The target is a Bacteroidota protein annotated as polyketide cyclase / dehydrase and lipid transport.

Target sequence: MVTYESEIKKINSNAENIFNKFVDLQNFNKLINNKLSEDQIKDIEFSEDSCSFSIEGFGRIGFRIIEKEPFKTIKFELRELPVQANAWIQLVEKAENDTRMKLTFKAEIPAMLKIMVDKKLKEGVNLAAEAIANAFNNSNL

Starting minibinder sequence: SRNDPVYVLIRFAARMVIELLTEIFRYYAGPDAPLSLETLRRVFRRAARAEAAGRPLPEGGLDDDD

The two are predicted to dock like this:
Amino acid sequence: MVTYESEIKKINSNAENIFNKFVDLQNFNKLINNKLSEDQIKDIEFSEDSCSFSIEGFGRIGFRIIEKEPFKTIKFELRELPVQANAWIQLVEKAENDTRMKLTFKAEIPAMLKIMVDKKLKEGVNLAAEAIANAFNNSNL
Amino acid sequence: SRNDPVYVLIRFAARMVIELLTEIFRYYAGPDAPLSLETLRRVFRRAARAEAAGRPLPEGGLDDDD
């Protein structure tokens, strides 16, 4: 069992706004369906608490929201991966336009593979957190 | 929108799967193995068996027992 945490990111919004963007997956599906197939990502499908999508050449994976702590934590179970894995977003509101966010990824990775993946998973988690923060902070245009 | 935070999360999850695990696959699955979730499952199963037996992970291609 290995855990990877991002650095803490600052988001120029309140925790309620951030939390609601991640838990209301059905509204996302209504707005953006035909513009999301540019990369290797295909056939994105949403349900009330879950998302699944195809990665061209690899197969289909997804995630399901398993815990909702209002305005503080969203926890996901990752689906169809070769190992049990979870991810969660933690939020701490400091002010109306200042919320701190951390992304955590936890997975049951065989010890023999851990050394090969440690740096890339740590870097990947931090890059994901940074991209999420940038999406909120740059969304005004 | 490509800047939607949910899409950003999906894109990075896919990128992590593609880039990170593809390098591991080629090292342990062999050059002819398909780059797929099924191949990934076989590599992880082989690694778990080697760990249980106290042996190093075999390099090279998968076989019928993986």

All structures and effects on binding described here are computed predictions rather than measurements.

## Candidate 1: E23P

Binder Glu23, in helix 1, forms a salt bridge with target Lys120. The E23P variant's predicted affinity is higher than that of the starting design, and it becomes the incumbent. Pro23 only grazes target Met116 and Lys120, while binder Ile24 gains contact with Met116. Proline may help by adjusting the helix, since its own contacts do not explain the gain.

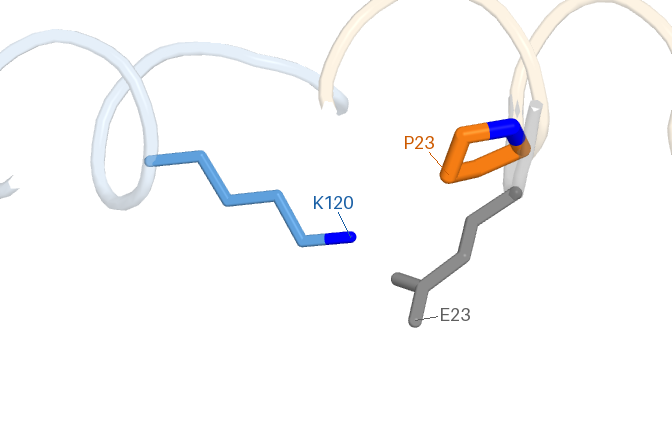
E23P beside target Lys120, with the old side chain gray, the new one orange and the target blue. Throughout, dashed lines are the polar contacts of just the one model drawn; the text goes by what most predictions agree on, which may be fewer bonds.

## Candidate 2: L35F, R41L, A47G, E51L

Binder Leu35 touches target Gly57 and Phe58, Arg41 pairs with target Glu80, and Ala47 and Glu51 meet the target around Pro110. The variant shows essentially unchanged predicted binding and is set aside. Phe35 keeps target Phe58, Leu41 loses the salt bridge, and Gly47 and Leu51 make no lasting contact. The lost interactions may be dispensable or offset elsewhere.

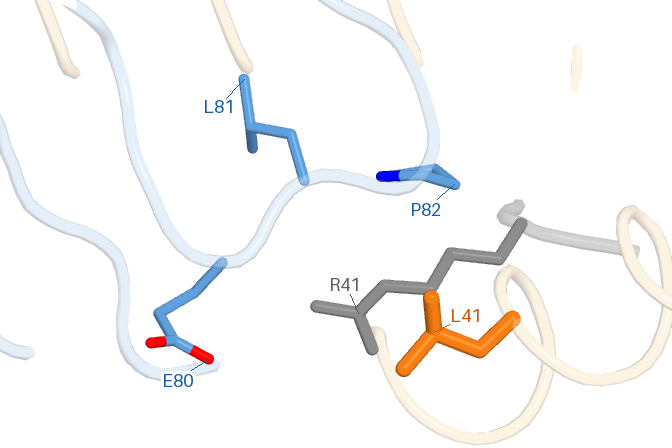
R41L with target Glu80, Leu81 and Pro82.

## Candidate 3: L9F, F12W, I18H, E19M

Binder Leu9, Phe12 and Ile18 lie against target Phe22, Leu127 and Ile55, respectively, and Glu19 makes a backbone hydrogen bond to target Lys120. These replacements are predicted to leave binding about the same, so the incumbent stays. Phe9 adds target Phe63 and Ile132, Trp12 keeps the same partners, His18 loses target Gln40, and Met19 disengages. Gains and losses may cancel.

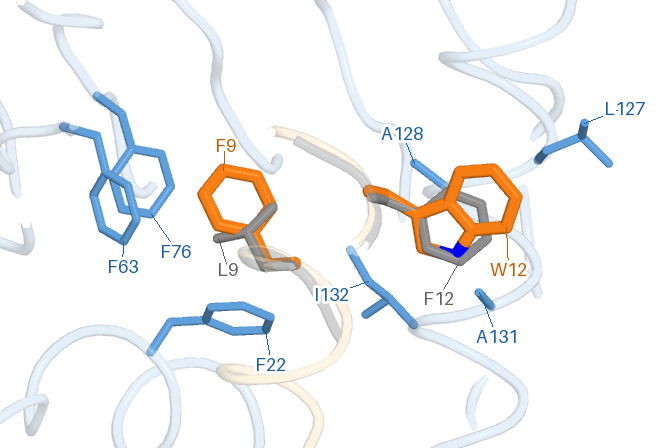
F12W and L9F among target Phe22, Phe63, Leu127 and Ile132.

## Candidate 4: Y27K

Binder Tyr27, in helix 1, rests on target Met116. For the Y27K variant, the predicted strength of binding grows, and the replacement is carried forward. Lys27 still touches Met116, now joined by binder Tyr28. The flexible lysine chain may supply enough nonpolar surface while making room for its neighbor.

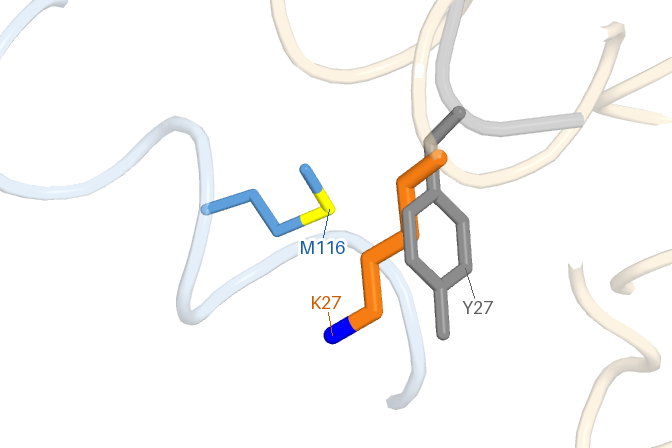
Y27K beside target Met116.

## Candidate 5: R41Y

Binder Arg41, in helix 2, forms a salt bridge with target Glu80 and hydrogen-bonds to its backbone. The R41Y variant's computed affinity is about that of the incumbent, which stays. Tyr41 keeps the hydrogen bond and lies along target Glu80, Leu81 and Pro82, suggesting that packing can substitute for the charge pair.

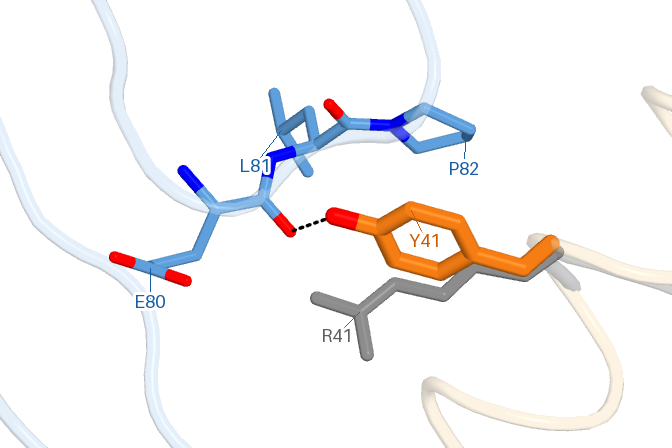
R41Y with target Glu80, Leu81 and Pro82.

## Candidate 6: P5W, R11L, A14V, P23Y

Binder Pro5 sits among target Phe22, Ala135, Phe136 and Leu141. Binder Arg11 and Ala14 touch target Ile41, and Pro23 brushes target Met116. The variant shows greatly reduced predicted binding and is dropped. It cannot be placed reliably on the target, so contacts offer no explanation. Crowding by tryptophan is one untested possibility.

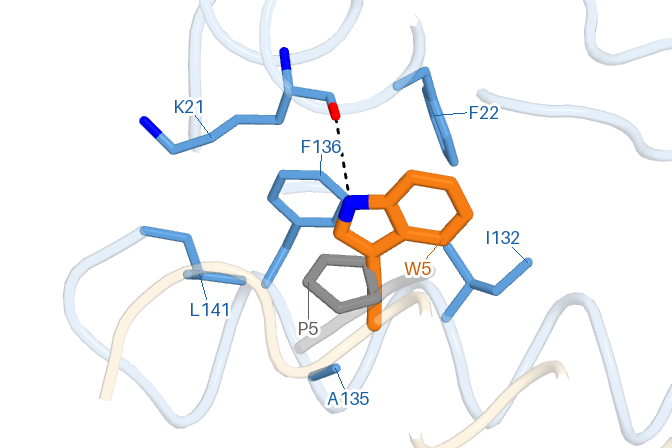
P5W among target Phe22, Ala135, Phe136 and Leu141.

## Candidate 7: D4H, L40A

Binder Asp4, in a loop, touches target Phe28, while Leu40 in helix 2 meets target Phe58 and Pro82. Together, D4H and L40A are predicted to make a better binder, which becomes the incumbent. His4 retains Phe28, and Ala40 retains only Pro82. Histidine may suit an aromatic neighbor better than a carboxylate does, although neither replacement is tested alone.

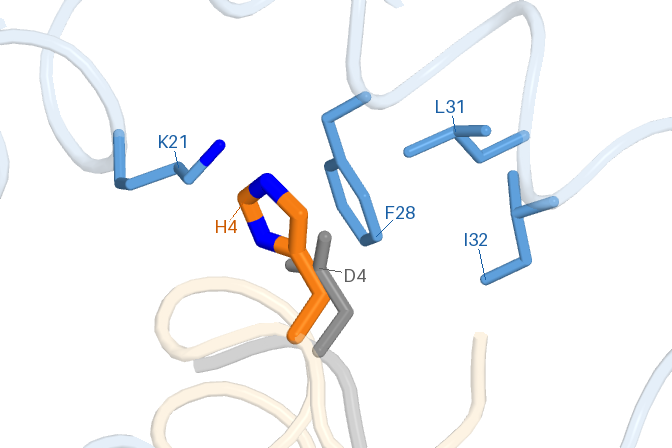
D4H near target Lys21, Phe28, Leu31 and Ile32.

## Candidate 8: L37F

Binder Leu37, in helix 2, touches target Phe58 and Glu80 and shares a backbone hydrogen bond with Phe58. With L37F, the predicted strength of binding shrinks, and leucine stays. Phe37 keeps these contacts and adds target Leu81, but binder Arg41 loses its hydrogen bond to Glu80. The rigid ring may fit less comfortably here.

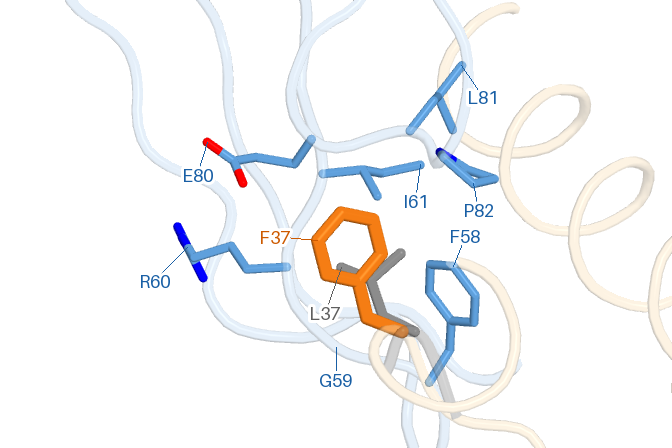
L37F among target Phe58, Glu80 and Leu81.

## Candidate 9: H4N

Binder His4 lies against target Phe28. The H4N variant's predicted affinity roughly matches the incumbent's, and histidine is retained. Asn4 makes the same contact, so a ring seems unnecessary at this position.

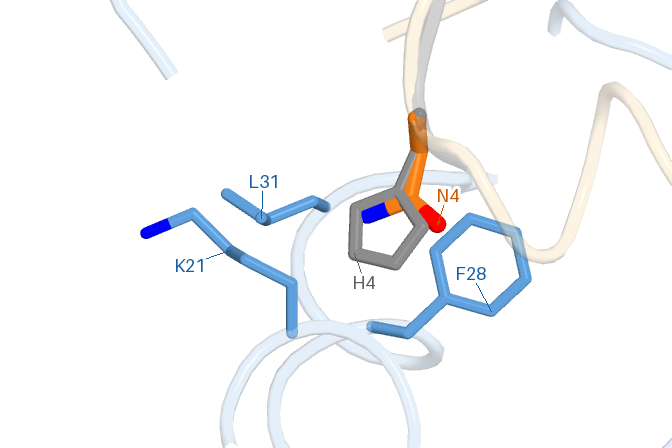
H4N near target Lys21, Phe28 and Leu31.

## Candidate 10: I24V, E51K

Binder Ile24 touches target Met116, and Glu51 hydrogen-bonds to the backbone of target Ala111. The variant shows reduced predicted binding and is discarded. Val24 keeps its partner, whereas Lys51 merely skims target Met112. A positive charge may suit the start of this target helix poorly, but the smaller valine could also contribute.

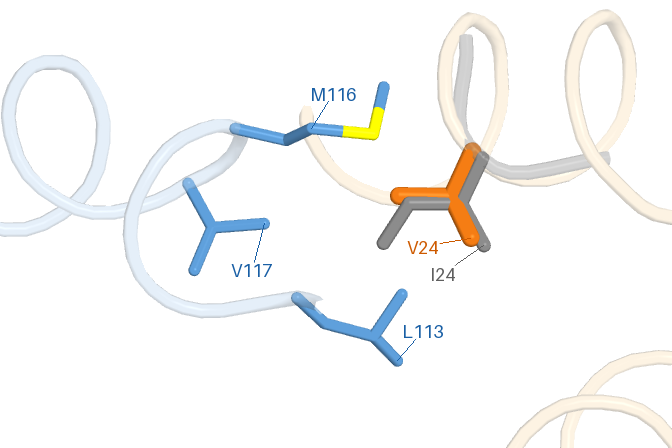
I24V beside target Leu113, Met116 and Val117.

## Candidate 11: L9Q, L21K, A47V, E51Q

Binder Leu9 meets target Phe22 and Ile132, Leu21 meets target Phe58, and Ala47 and Glu51 adjoin target Pro110. These replacements are predicted to leave a far poorer binder, and none is kept. Gln9 and Gln51 hydrogen-bond to the target backbone, while Lys21 and Val47 keep the previous partners. Placing polar groups at positions 9 and 21 against phenylalanines plausibly costs more in lost hydration than it returns.

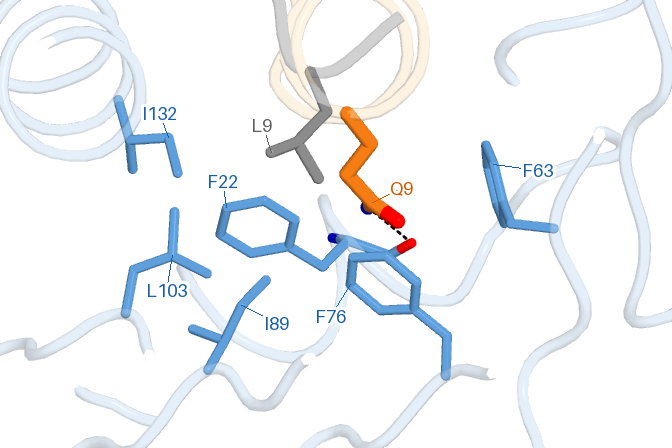
L9Q among target Phe22, Phe63, Phe76 and Ile132.

## Candidate 12: R2P

Binder Arg2, in the opening loop, forms a salt bridge with target Glu38. For the R2P variant, the predicted strength of binding persists, and the incumbent stands. Pro2 has no lasting target contact, suggesting that this peripheral charge pair contributes little.

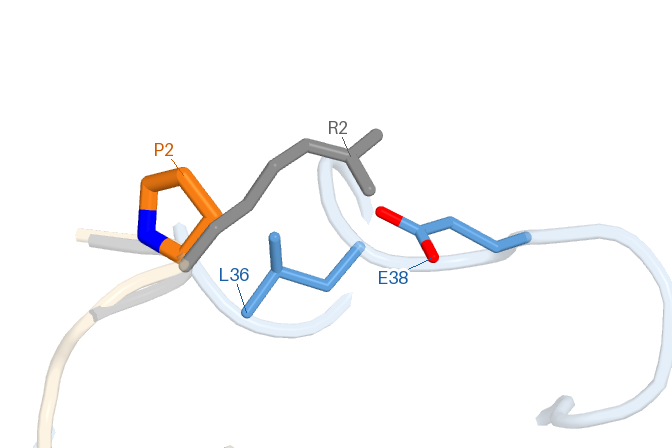
R2P near target Leu36 and Glu38.

## Candidate 13: I24F

Binder Ile24, in helix 1, rests on target Met116. The I24F variant's modelled affinity is far lower than the incumbent's, so isoleucine stays. Phe24 also reaches target Leu113, while binder Met16 loses target Lys120. The ring may wedge the helices apart, though the contacts hardly explain so large a drop.

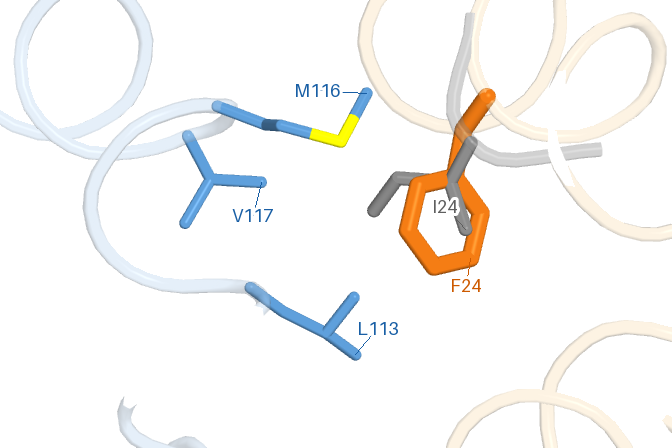
I24F beside target Leu113, Met116 and Val117.

## Candidate 14: V8I, L20V, F25I, R55E

Binder Val8 touches target Ala131 and Ile132, and Leu20 touches target Val117, Lys120 and Leu121. Binder Phe25 and Arg55 make little or no contact. The variant shows improved predicted binding and becomes the incumbent. Ile8 keeps the same partners, Val20 loses Lys120, and Ile25 and Glu55 only brush the target. Helix 1 may seat more snugly, but no single replacement can be credited.

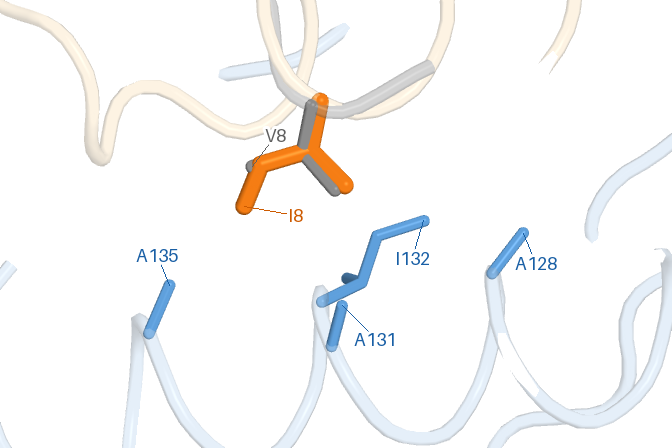
V8I with target Ala128, Ala131, Ile132 and Ala135.

## Candidate 15: S1D, I10F, V17A, A47E

Binder Ser1 grazes the target, Ile10 meets target Ile41, Cys51 and Phe53, Val17 meets target Ile55 and Phe58, and Ala47 meets target Pro110, Met112 and Leu113. The combination is predicted to give a poorer binder and is dropped. Asp1 remains marginal and Phe10 reaches further, but Ala17 nearly disengages and Glu47 keeps only Pro110. Lost nonpolar packing may outweigh any gain.

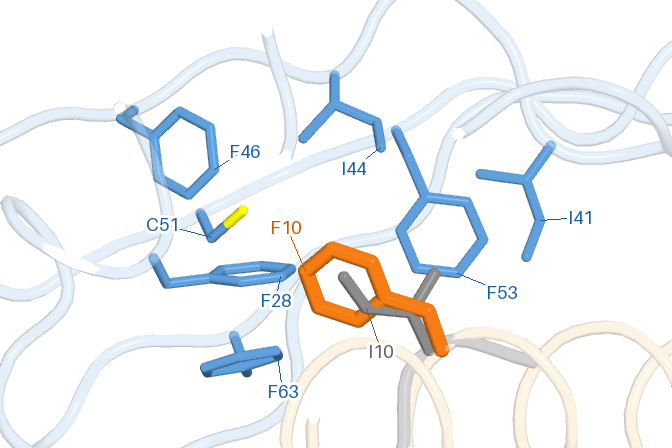
I10F among target Phe28, Ile44, Cys51, Phe53 and Phe63.

## Candidate 16: S1D, R15P, L37F, E38A

Binder Ser1, Arg15 and Glu38 have little or no target contact, whereas Leu37 lies on target Phe58, Gly59 and Ile61. For this variant, the computed strength of binding shrinks, and the incumbent stays. Phe37 adds target Ile55, and the others remain peripheral. L37F was unfavorable alone and may be so again, while Pro15 could distort helix 1.

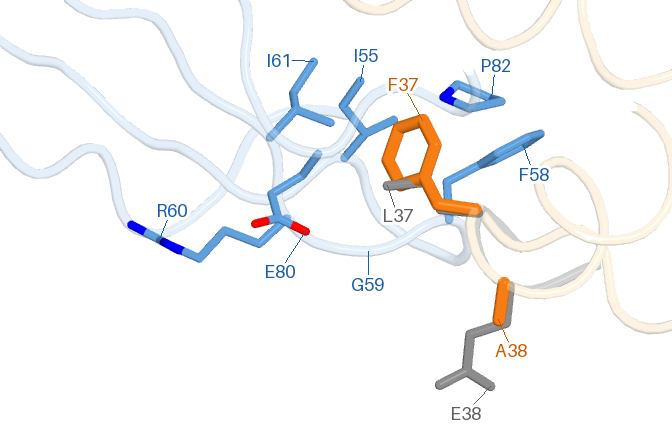
L37F and E38A with target Ile55, Phe58, Gly59 and Ile61.

## Candidate 17: M16K

Binder Met16, in helix 1, lies against target Leu121 and Gly124. The M16K variant's predicted affinity is about the same as the incumbent's, and methionine is retained. Lys16 forms a salt bridge with target Glu123 and hydrogen-bonds to the backbone of target Lys120. Binder Glu19, however, loses its hydrogen bond and approaches the like-charged Glu123, possibly cancelling the benefit.

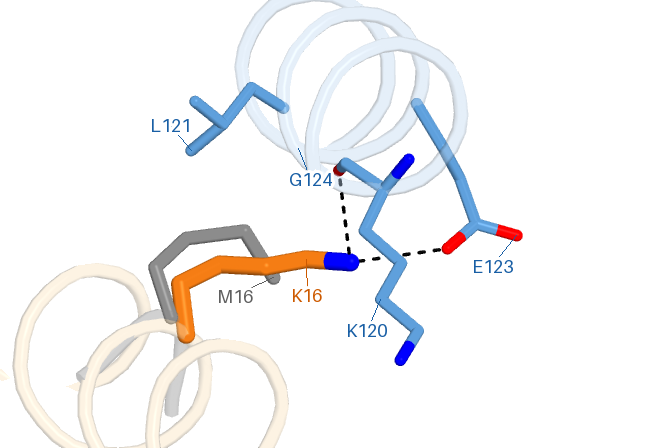
M16K with target Lys120, Leu121, Glu123 and Gly124.

## The resulting design

Candidate 14 is the best overall and is predicted to bind far better than the start. It carries D4H, V8I, L20V, E23P, F25I, Y27K, L40A and R55E.

Final sequence: SRNHPVYILIRFAARMVIEVLTPIIRKYAGPDAPLSLETARRVFRRAARAEAAGEPLPEGGLDDDD

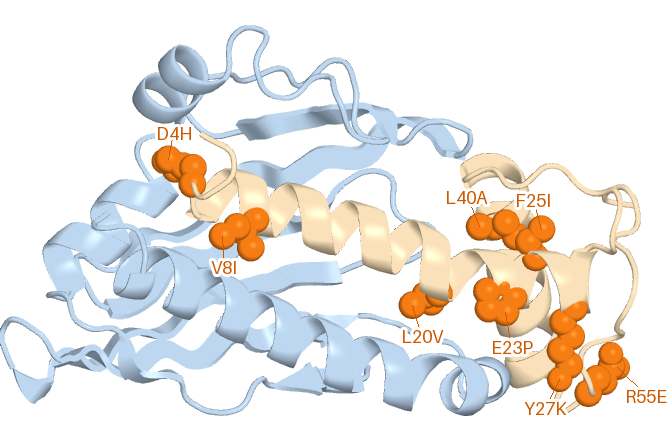
The final complex, with the target pale blue, the binder pale orange and side chains that differ from the start as orange spheres.

The predictions favor a largely nonpolar face on helix 1. Binder Pro5, Val6, Ile8, Leu9 and Phe12 cover the target helices around Phe22 and Ile132, while binder Ile10, Ala14, Val17 and Ile18 meet the region around target Phe53, Ile55 and Phe58. On helix 2, Leu37 makes a backbone hydrogen bond with target Phe58, and Phe44, Ala47 and Glu51 gather around target Pro110.

Moderate size is favored at binder positions 24 and 37, where isoleucine and leucine each outperform phenylalanine. Proline at 23 and lysine at 27 each improve predicted binding on their own, whereas salt bridges at 2, 16 and 41 bring no clear net advantage. On the less certain evidence of combined replacements, the predictions also favor avoiding polar side chains at 9 and 21, a bulky residue at 5, a smaller one at 17, a negative charge at 47 and a positive charge at 51.